The target is a YCII-related domain-containing protein from Chloroflexota.

Target sequence: MEFDRYFVVLLKKGPVWTPESSHELDTLQESHQAHIQKMADTGKMAIAGPLDAHTNPDLRGINIYYYDAFTSLEELKELVEQDPMIRIGRLTADYLTWYVPKGANFAR

Starting nanobody: EVQLLESGGGLVQPGGSLRLSCAASGRSLSGYSVGWFRQAPGKGREFVATISWIYGDTYYGDSVKGRFTISRDNSKNTAYLQMNSLRAEDTAVYYCAARVISDGLSSDPEKYDYWGQGTQVTVSS

Computed backbone of the complex, before any changes:
Amino acid sequence: MEFDRYFVVLLKKGPVWTPESSHELDTLQESHQAHIQKMADTGKMAIAGPLDAHTNPDLRGINIYYYDAFTSLEELKELVEQDPMIRIGRLTADYLTWYVPKGANFAR
Amino acid sequence: EVQLLESGGGLVQPGGSLRLSCAASGRSLSGYSVGWFRQAPGKGREFVATISWIYGDTYYGDSVKGRFTISRDNSKNTAYLQMNSLRAEDTAVYYCAARVISDGLSSDPEKYDYWGQGTQVTVSS
């Protein structure tokens, strides 16, 4: 069986995450959104979205990238970790390679 | 525009329980956080609880922590406030409010753009 591959970036609450907003966090939100838009504009991101994580409330989002759009996982990590929310520890990222059988699709 | 309608208020004895509902129409609440505020006669609005719709994060005012639980039902586009161990000082008009979703939750009523008309809760001693 042959597989297509994707990089999956699993975003989670980081060690300094808090539920309450602040002026600093509102400012960082704008920079975070700009970073996500920049990643999407490269054409390297297949799909992204937030999570309602029923069993693990620390999970916040899934961002999926085309595997062949990067020379390595390290290149992807370098770009993803420029996100100011990741830099300050409000978010953290796990990195996965997702193997999808060739010919699979989302049936409707 | 999202429109909010509170229900479930009424008269209850001290130590009793009551569940308030905040039904939304016009838009899905998935783009919002939802808060409950209350106002007793002669007082300003007091923060009660808030929930981020998608993420499910919650934040409670100190006076209600441990007694009240905010929740949501996405299929009904409705938020709930479960009020247990009610006291006379919980007597107030309870308001539901919505704020466009942000990274964090807010206890500041000035951050909320959409408000319901309120529902009366009376805890008689």

All structures and binding effects described here are predicted by computation, not measured in a laboratory.

## Mutant 1: Y59F, S102Y

The binder's Y59, in CDR2, rests against target E20 and hydrogen-bonds to it, while S102, in CDR3, only grazes target D26. With both mutations, predicted affinity increases, and this becomes the parent sequence.

F59 stays against E20 despite losing its hydroxyl. Y102 reaches target P50 and hydrogen-bonds to target Q33. The larger side chain plausibly fills space that serine leaves empty, though neither mutation is tested alone.

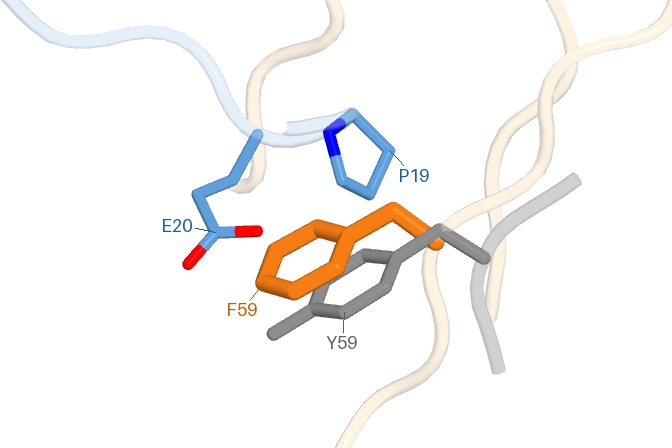
Y59F beside target P19 and E20, with the old side chain gray, the new one orange and target residues blue. Throughout, dashed lines are the polar contacts of just the one model drawn; the discussion ignores those that don't recur across predictions.

## Mutant 2: I54L, D103N

In the parent sequence, I54 of CDR2 lies against target P50 and L51, and D103 of CDR3 forms a salt bridge with target R60. The mutant is a far poorer predicted binder.

No reliable complex emerges. Both mutations look conservative, but leucine branches differently from isoleucine and asparagine lacks aspartate's charge, so either could disturb the fit.

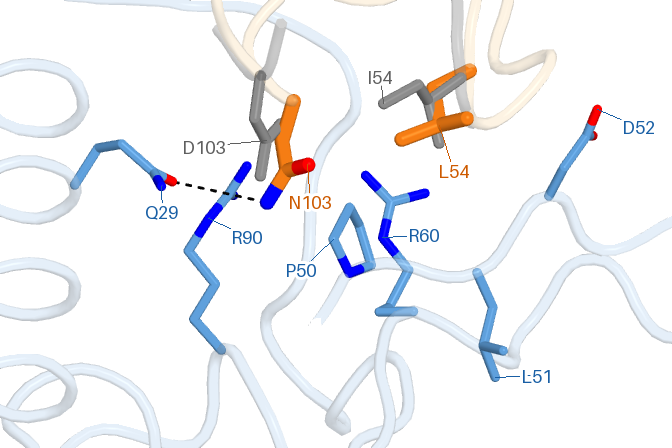
D103N and I54L, with target residues including P50, L51, R60 and R90.

## Mutant 3: D57E, Y102S, D103S

The binder's D57, in CDR2, pairs with target K13 and R60 and leans on target W17. Y102 contacts target Q33 and P50, and D103 also pairs with R60. This mutant scores far below the parent sequence.

E57 keeps the salt bridges but loses W17. S102 merely brushes target Q29, and S103 settles against Q29 with no bridge to R60. Binder K111 also loses its salt bridge to target D26. These scattered losses probably add up.

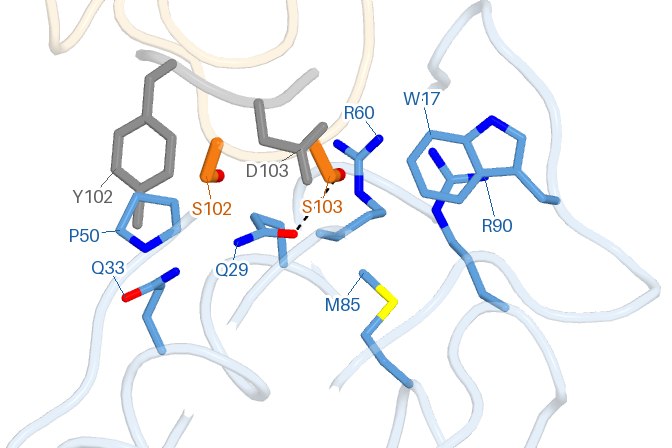
D103S and Y102S near target Q29, Q33, P50 and R60.

## Mutant 4: Y55T, D57V

Both mutations fall in CDR2, where Y55 lies against target P50 and R60, and D57 engages target K13, R60 and W17. Predicted affinity decreases sharply.

The binder cannot be placed with confidence. Threonine offers much less surface than an aromatic ring, and valine cannot pair with positive charges, so the loop likely loses its hold around R60.

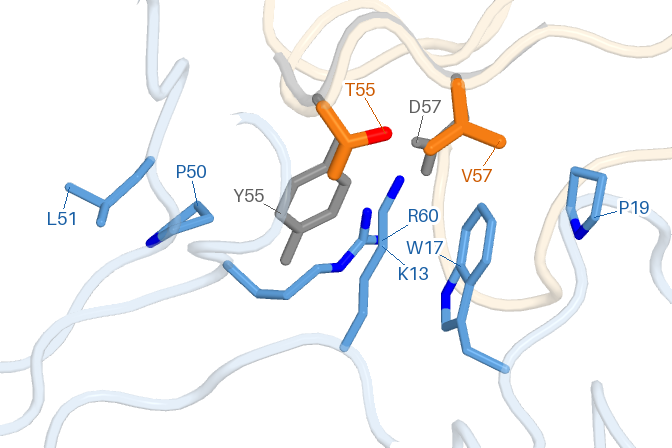
D57V and Y55T overlaid on the parent's pose, near target K13, W17, P50 and R60.

## Mutant 5: D103I, L105V

In CDR3, D103 bridges to target R60, while L105 touches target P19 and makes a backbone-to-backbone hydrogen bond with target S21. The mutant is predicted to bind much worse.

Its binding geometry is uncertain. Besides removing a charge, the mutations add branching close to the backbone, which might shift the loop away from S21.

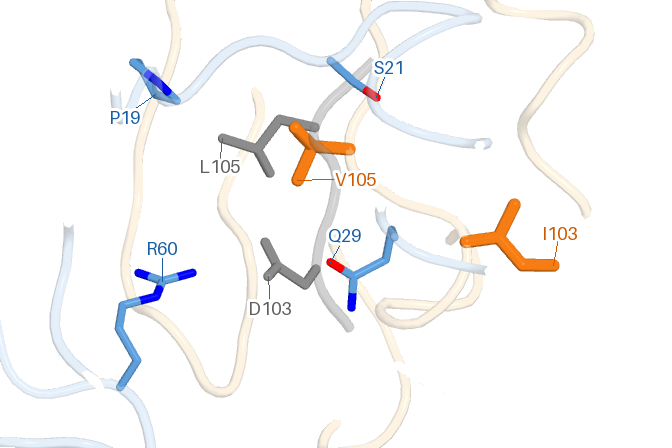
L105V and D103I laid onto the parent's pose, with target P19, S21, Q29 and R60.

## Mutant 6: Y55D, F59H, L105W

The binder's Y55 covers target P50 and R60, F59 meets target E20, and L105 sits by target P19 and S21. The result is a much poorer predicted binder.

There is no trustworthy pose to inspect. Aspartate and histidine make these CDR2 contacts more polar, and tryptophan may be too bulky for leucine's place.

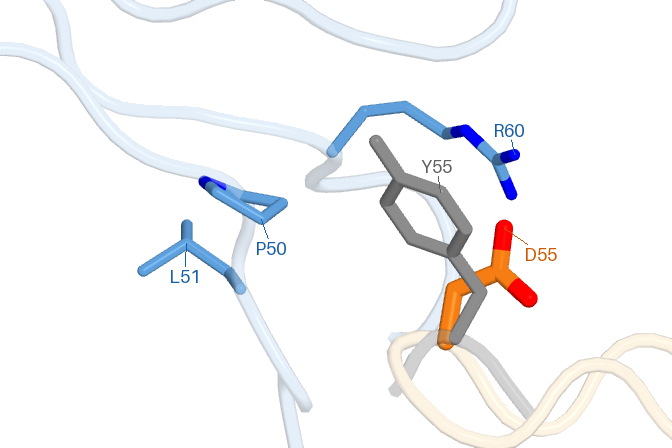
Y55D superimposed on the parent's pose, beside target P50, L51 and R60.

## Mutant 7: D57I, L105S

These mutations replace the binder's acidic partner for target K13 and R60, along with the leucine beside target P19 and S21. The mutant falls far below the parent sequence in predicted affinity.

No convincing arrangement is found. Serine can in principle keep the backbone hydrogen bond, so the likelier costs are its smaller surface and the missing charge at 57.

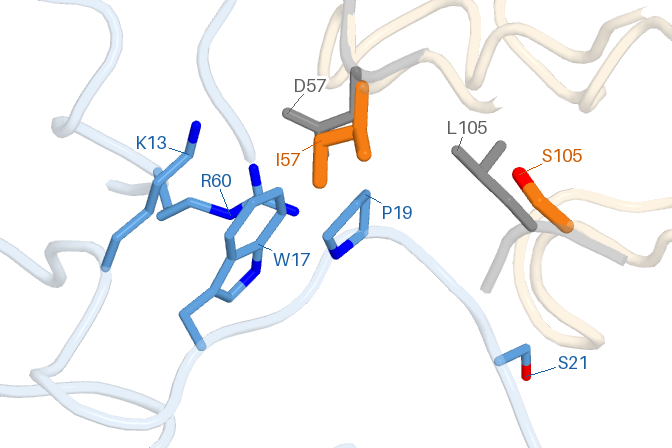
D57I and L105S on the parent's pose, with target K13, P19, S21 and R60.

## Mutant 8: I54K, R99I, D103L

I54 contacts target P50 and L51. In CDR3, R99 forms a salt bridge with target D26, as D103 does with target R60. Predicted affinity decreases greatly.

The complex is too uncertain to show new contacts. Lysine would put a charge against a nonpolar patch while the other mutations remove ion pairs, and their effects cannot be separated.

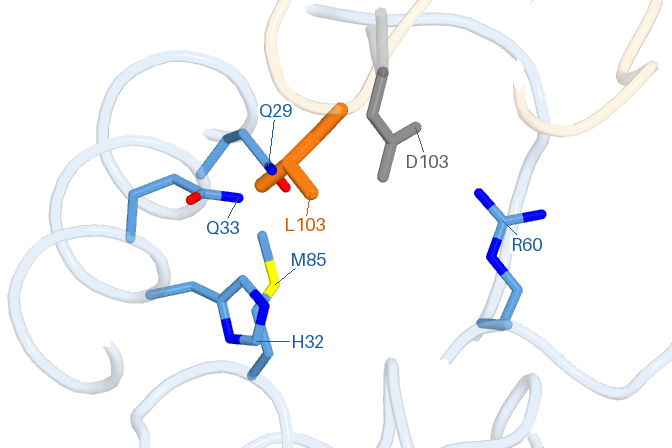
D103L overlaid on the parent's pose, near target Q29, H32, Q33 and R60.

## Mutant 9: Y55F, R99L, Y102N

Y55 rests on target P50 and R60, R99 pairs with target D26, and Y102 reaches target Q33 and P50. This combination is predicted to bind far worse.

It yields no dependable pose. Since Y55F keeps the ring, the lost charge at 99 and the small polar residue at 102 seem the likelier causes, although that is untested.

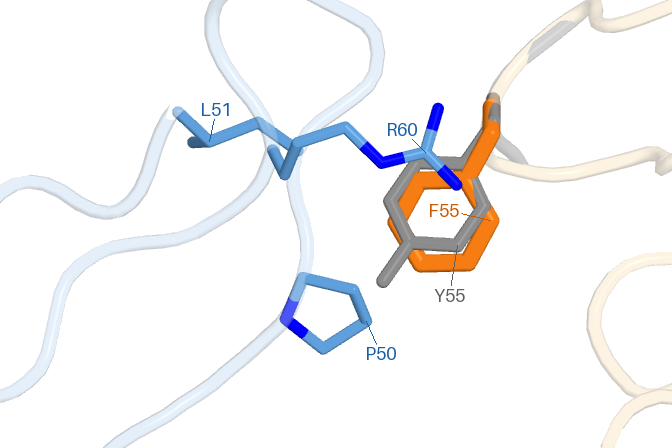
Y55F placed on the parent's pose, next to target P50, L51 and R60.

## Mutant 10: T58S, Y102L

T58, in CDR2, only skims target P19, whereas Y102 lies on target P50 and hydrogen-bonds to target Q33. The mutant scores above the parent sequence and replaces it, carrying Y59F, T58S and leucine at 102 forward.

S58 still skims P19, and L102 makes only marginal contact with Q33, so the tyrosine's hydrogen bond appears dispensable. Binder F59 now also rests on P19. A subtle repositioning of CDR2 may help, but contacts at the mutated positions do not explain the gain.

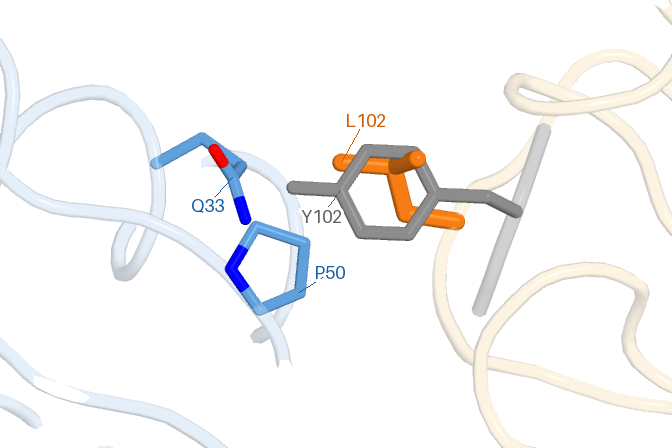
Y102L with target Q33 and P50.

## Mutant 11: F59Y, D103S

F59 lies against target P19 and E20, and D103 now bridges to target R60 and R90. Mutating both gives a far poorer predicted binder.

Its placement is unreliable. Tyrosine at 59 is accommodated in the starting design, which points tentatively to D103S: serine gives up the salt bridges and offers little surface in return.

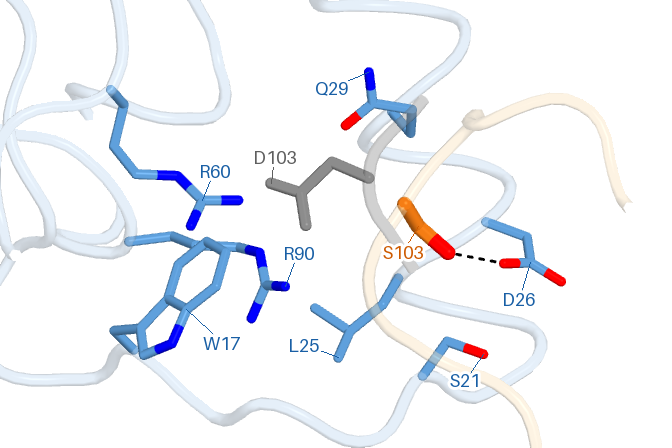
D103S among target residues including D26, Q29, R60 and R90.

## Mutant 12: I54Y, D57W

I54 touches target P50, and D57 sits against target W17 while pairing with target K13 and R60. With aromatic residues at both positions, predicted affinity decreases steeply.

No clear binding mode remains. The large rings may crowd CDR2, and tryptophan evidently fails to compensate here for the lost carboxylate.

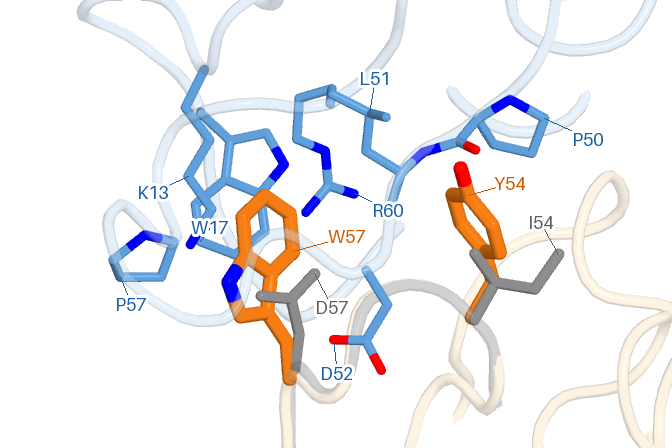
D57W and I54Y laid onto the parent's pose, near target K13, W17, P50 and R60.

## Mutant 13: D57A, F59V

Here CDR2 side chains shrink: D57, which meets target K13, W17 and R60, and F59, which covers target P19 and E20. The mutant scores far below the parent sequence.

New contacts cannot be assigned reliably. Alanine is unlikely to clash, so lost charge pairing and valine's shorter reach are more plausible explanations than crowding.

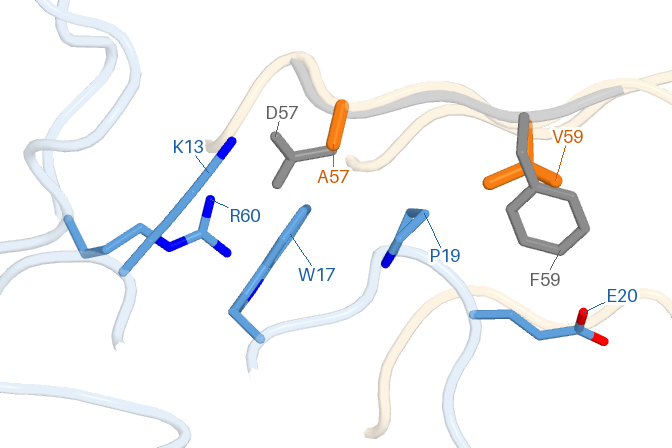
D57A and F59V on the parent's pose, with target K13, W17, P19, E20 and R60.

## Mutant 14: Y55W, L102I

Y55 leans on target P50 and R60, and L102 just reaches target Q33. Predicted affinity is essentially unchanged, and the parent sequence is kept.

W55 preserves the tyrosine's contacts and adds a hydrogen bond to the R60 backbone. I102 settles against target Q29, and binder I54 regains target L51. The extra contacts bring no net benefit, but they suggest that position 55 has room for another aromatic.

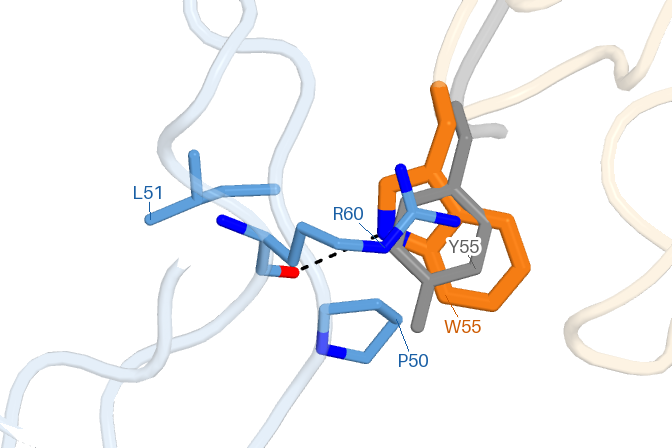
Y55W beside target P50, L51 and R60.

## Mutant 15: I54K, Y55D, F59I

I54 and Y55 share target P50, Y55 also touches target R60, and F59 meets target P19 and E20. This mutant is predicted to bind much worse.

No credible pose results. Charged side chains probably suit the nonpolar ring of P50 poorly, even with R60 nearby as a possible partner for aspartate. Losing the ring at 59 may add to the cost.

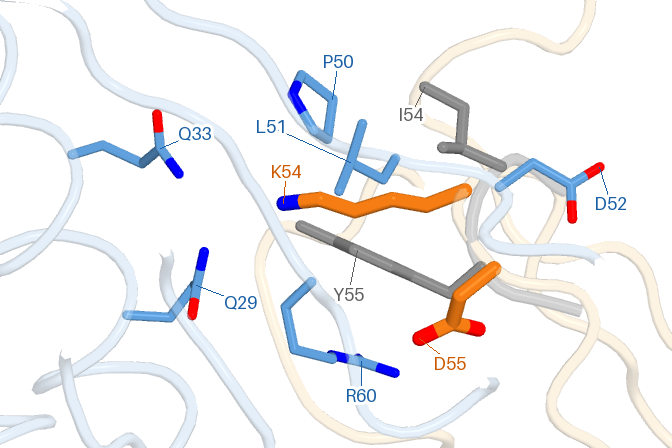
Y55D and I54K superimposed on the parent's pose, near target P50, L51, D52 and R60.

## Mutant 16: I101F, L102P, D103L

In CDR3, I101 grazes target D26, L102 grazes target Q33, and D103 forms salt bridges with target R60 and R90. The mutant is a better predicted binder and becomes the parent sequence.

F101 now lies on target P50, P102 against target Q29 and Q33, and L103 against target D26 and Q29. Binder S107 gains a backbone hydrogen bond to target E20, while binder L105 loses target P19. Closer packing along the target helix apparently outweighs the lost salt bridges, perhaps with proline steadying the loop. D103L also occurs in mutant 8, so its value cannot be judged apart from the accompanying mutations.

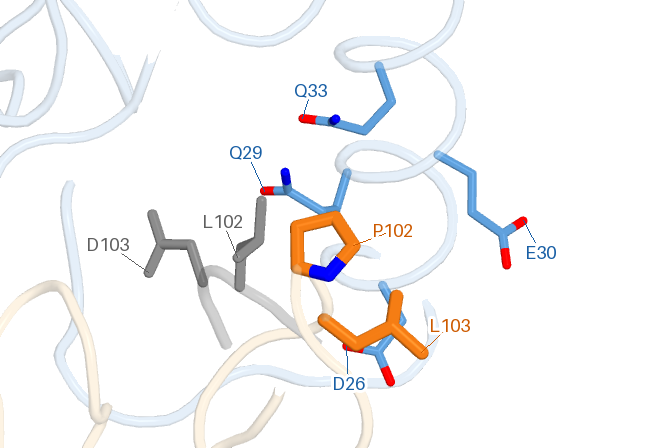
D103L and L102P, with the old binder laid onto the new pose, beside target D26, Q29, E30 and Q33.

## Mutant 17: D57Y, L103P

D57 still engages target K13, R60 and W17, and L103 rests on target D26 and Q29. Predicted affinity decreases drastically, and neither mutation is kept.

The pose is again uncertain. Tyrosine removes the charge at 57, and consecutive prolines at 102 and 103 may bend CDR3 away from the helix.

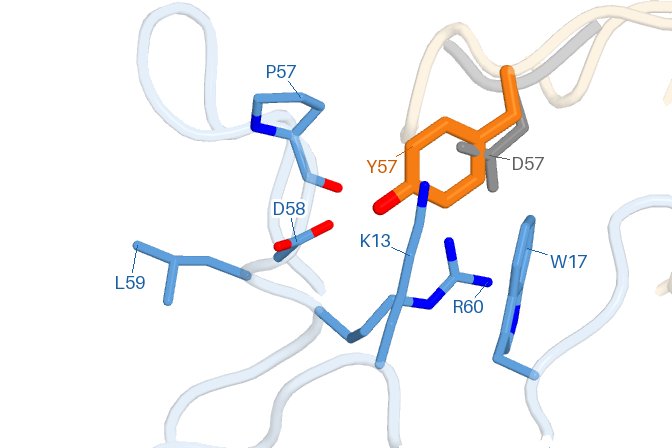
D57Y overlaid on the parent's pose, near target K13, W17 and R60.

## The resulting design

Mutant 16 is the best overall and is predicted to bind far better than the starting nanobody, with a confidently modelled interface. Relative to the start, it carries T58S, Y59F, I101F, S102P and D103L.

Final sequence: EVQLLESGGGLVQPGGSLRLSCAASGRSLSGYSVGWFRQAPGKGREFVATISWIYGDSFYGDSVKGRFTISRDNSKNTAYLQMNSLRAEDTAVYYCAARVFPLGLSSDPEKYDYWGQGTQVTVSS

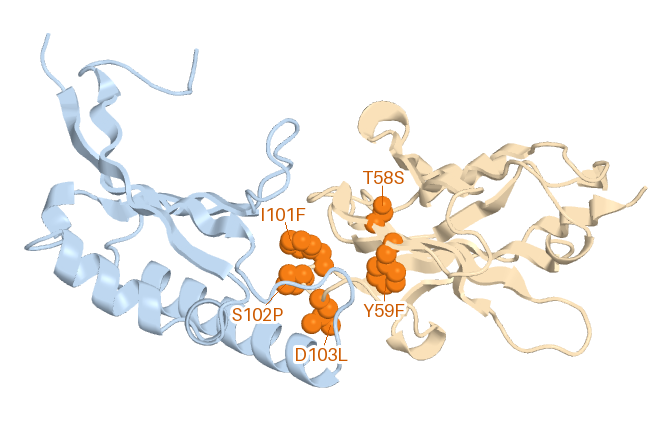
The whole final complex, with the target pale blue, the binder pale orange and side chains that differ from the start as orange spheres.

In CDR2, the predictions favor aspartate at 57, facing target K13, R60 and W17. Every mutant that replaces it scores far lower, even with glutamate, although each also carries other mutations. Around it, they favor isoleucine at 54 on target P50, tyrosine or tryptophan at 55 on target P50 and R60, and phenylalanine at 59 on target P19 and E20.

In CDR3, they favor a nonpolar stretch of F101, P102 and L103, covering target P50 and the helix bearing D26, Q29 and Q33. The best design also keeps salt bridges from binder R99 to target D26 and from framework R72 to target D52, the latter never tested by mutation. Binder L105 and S107 hydrogen-bond to target S21 and E20, respectively.

The combinations to avoid, on these predictions, put charges at 54 or 55, remove the charge at 57 or 99, or replace L105. Giving up aspartate at 103 is favored only as part of the nonpolar set with F101 and P102.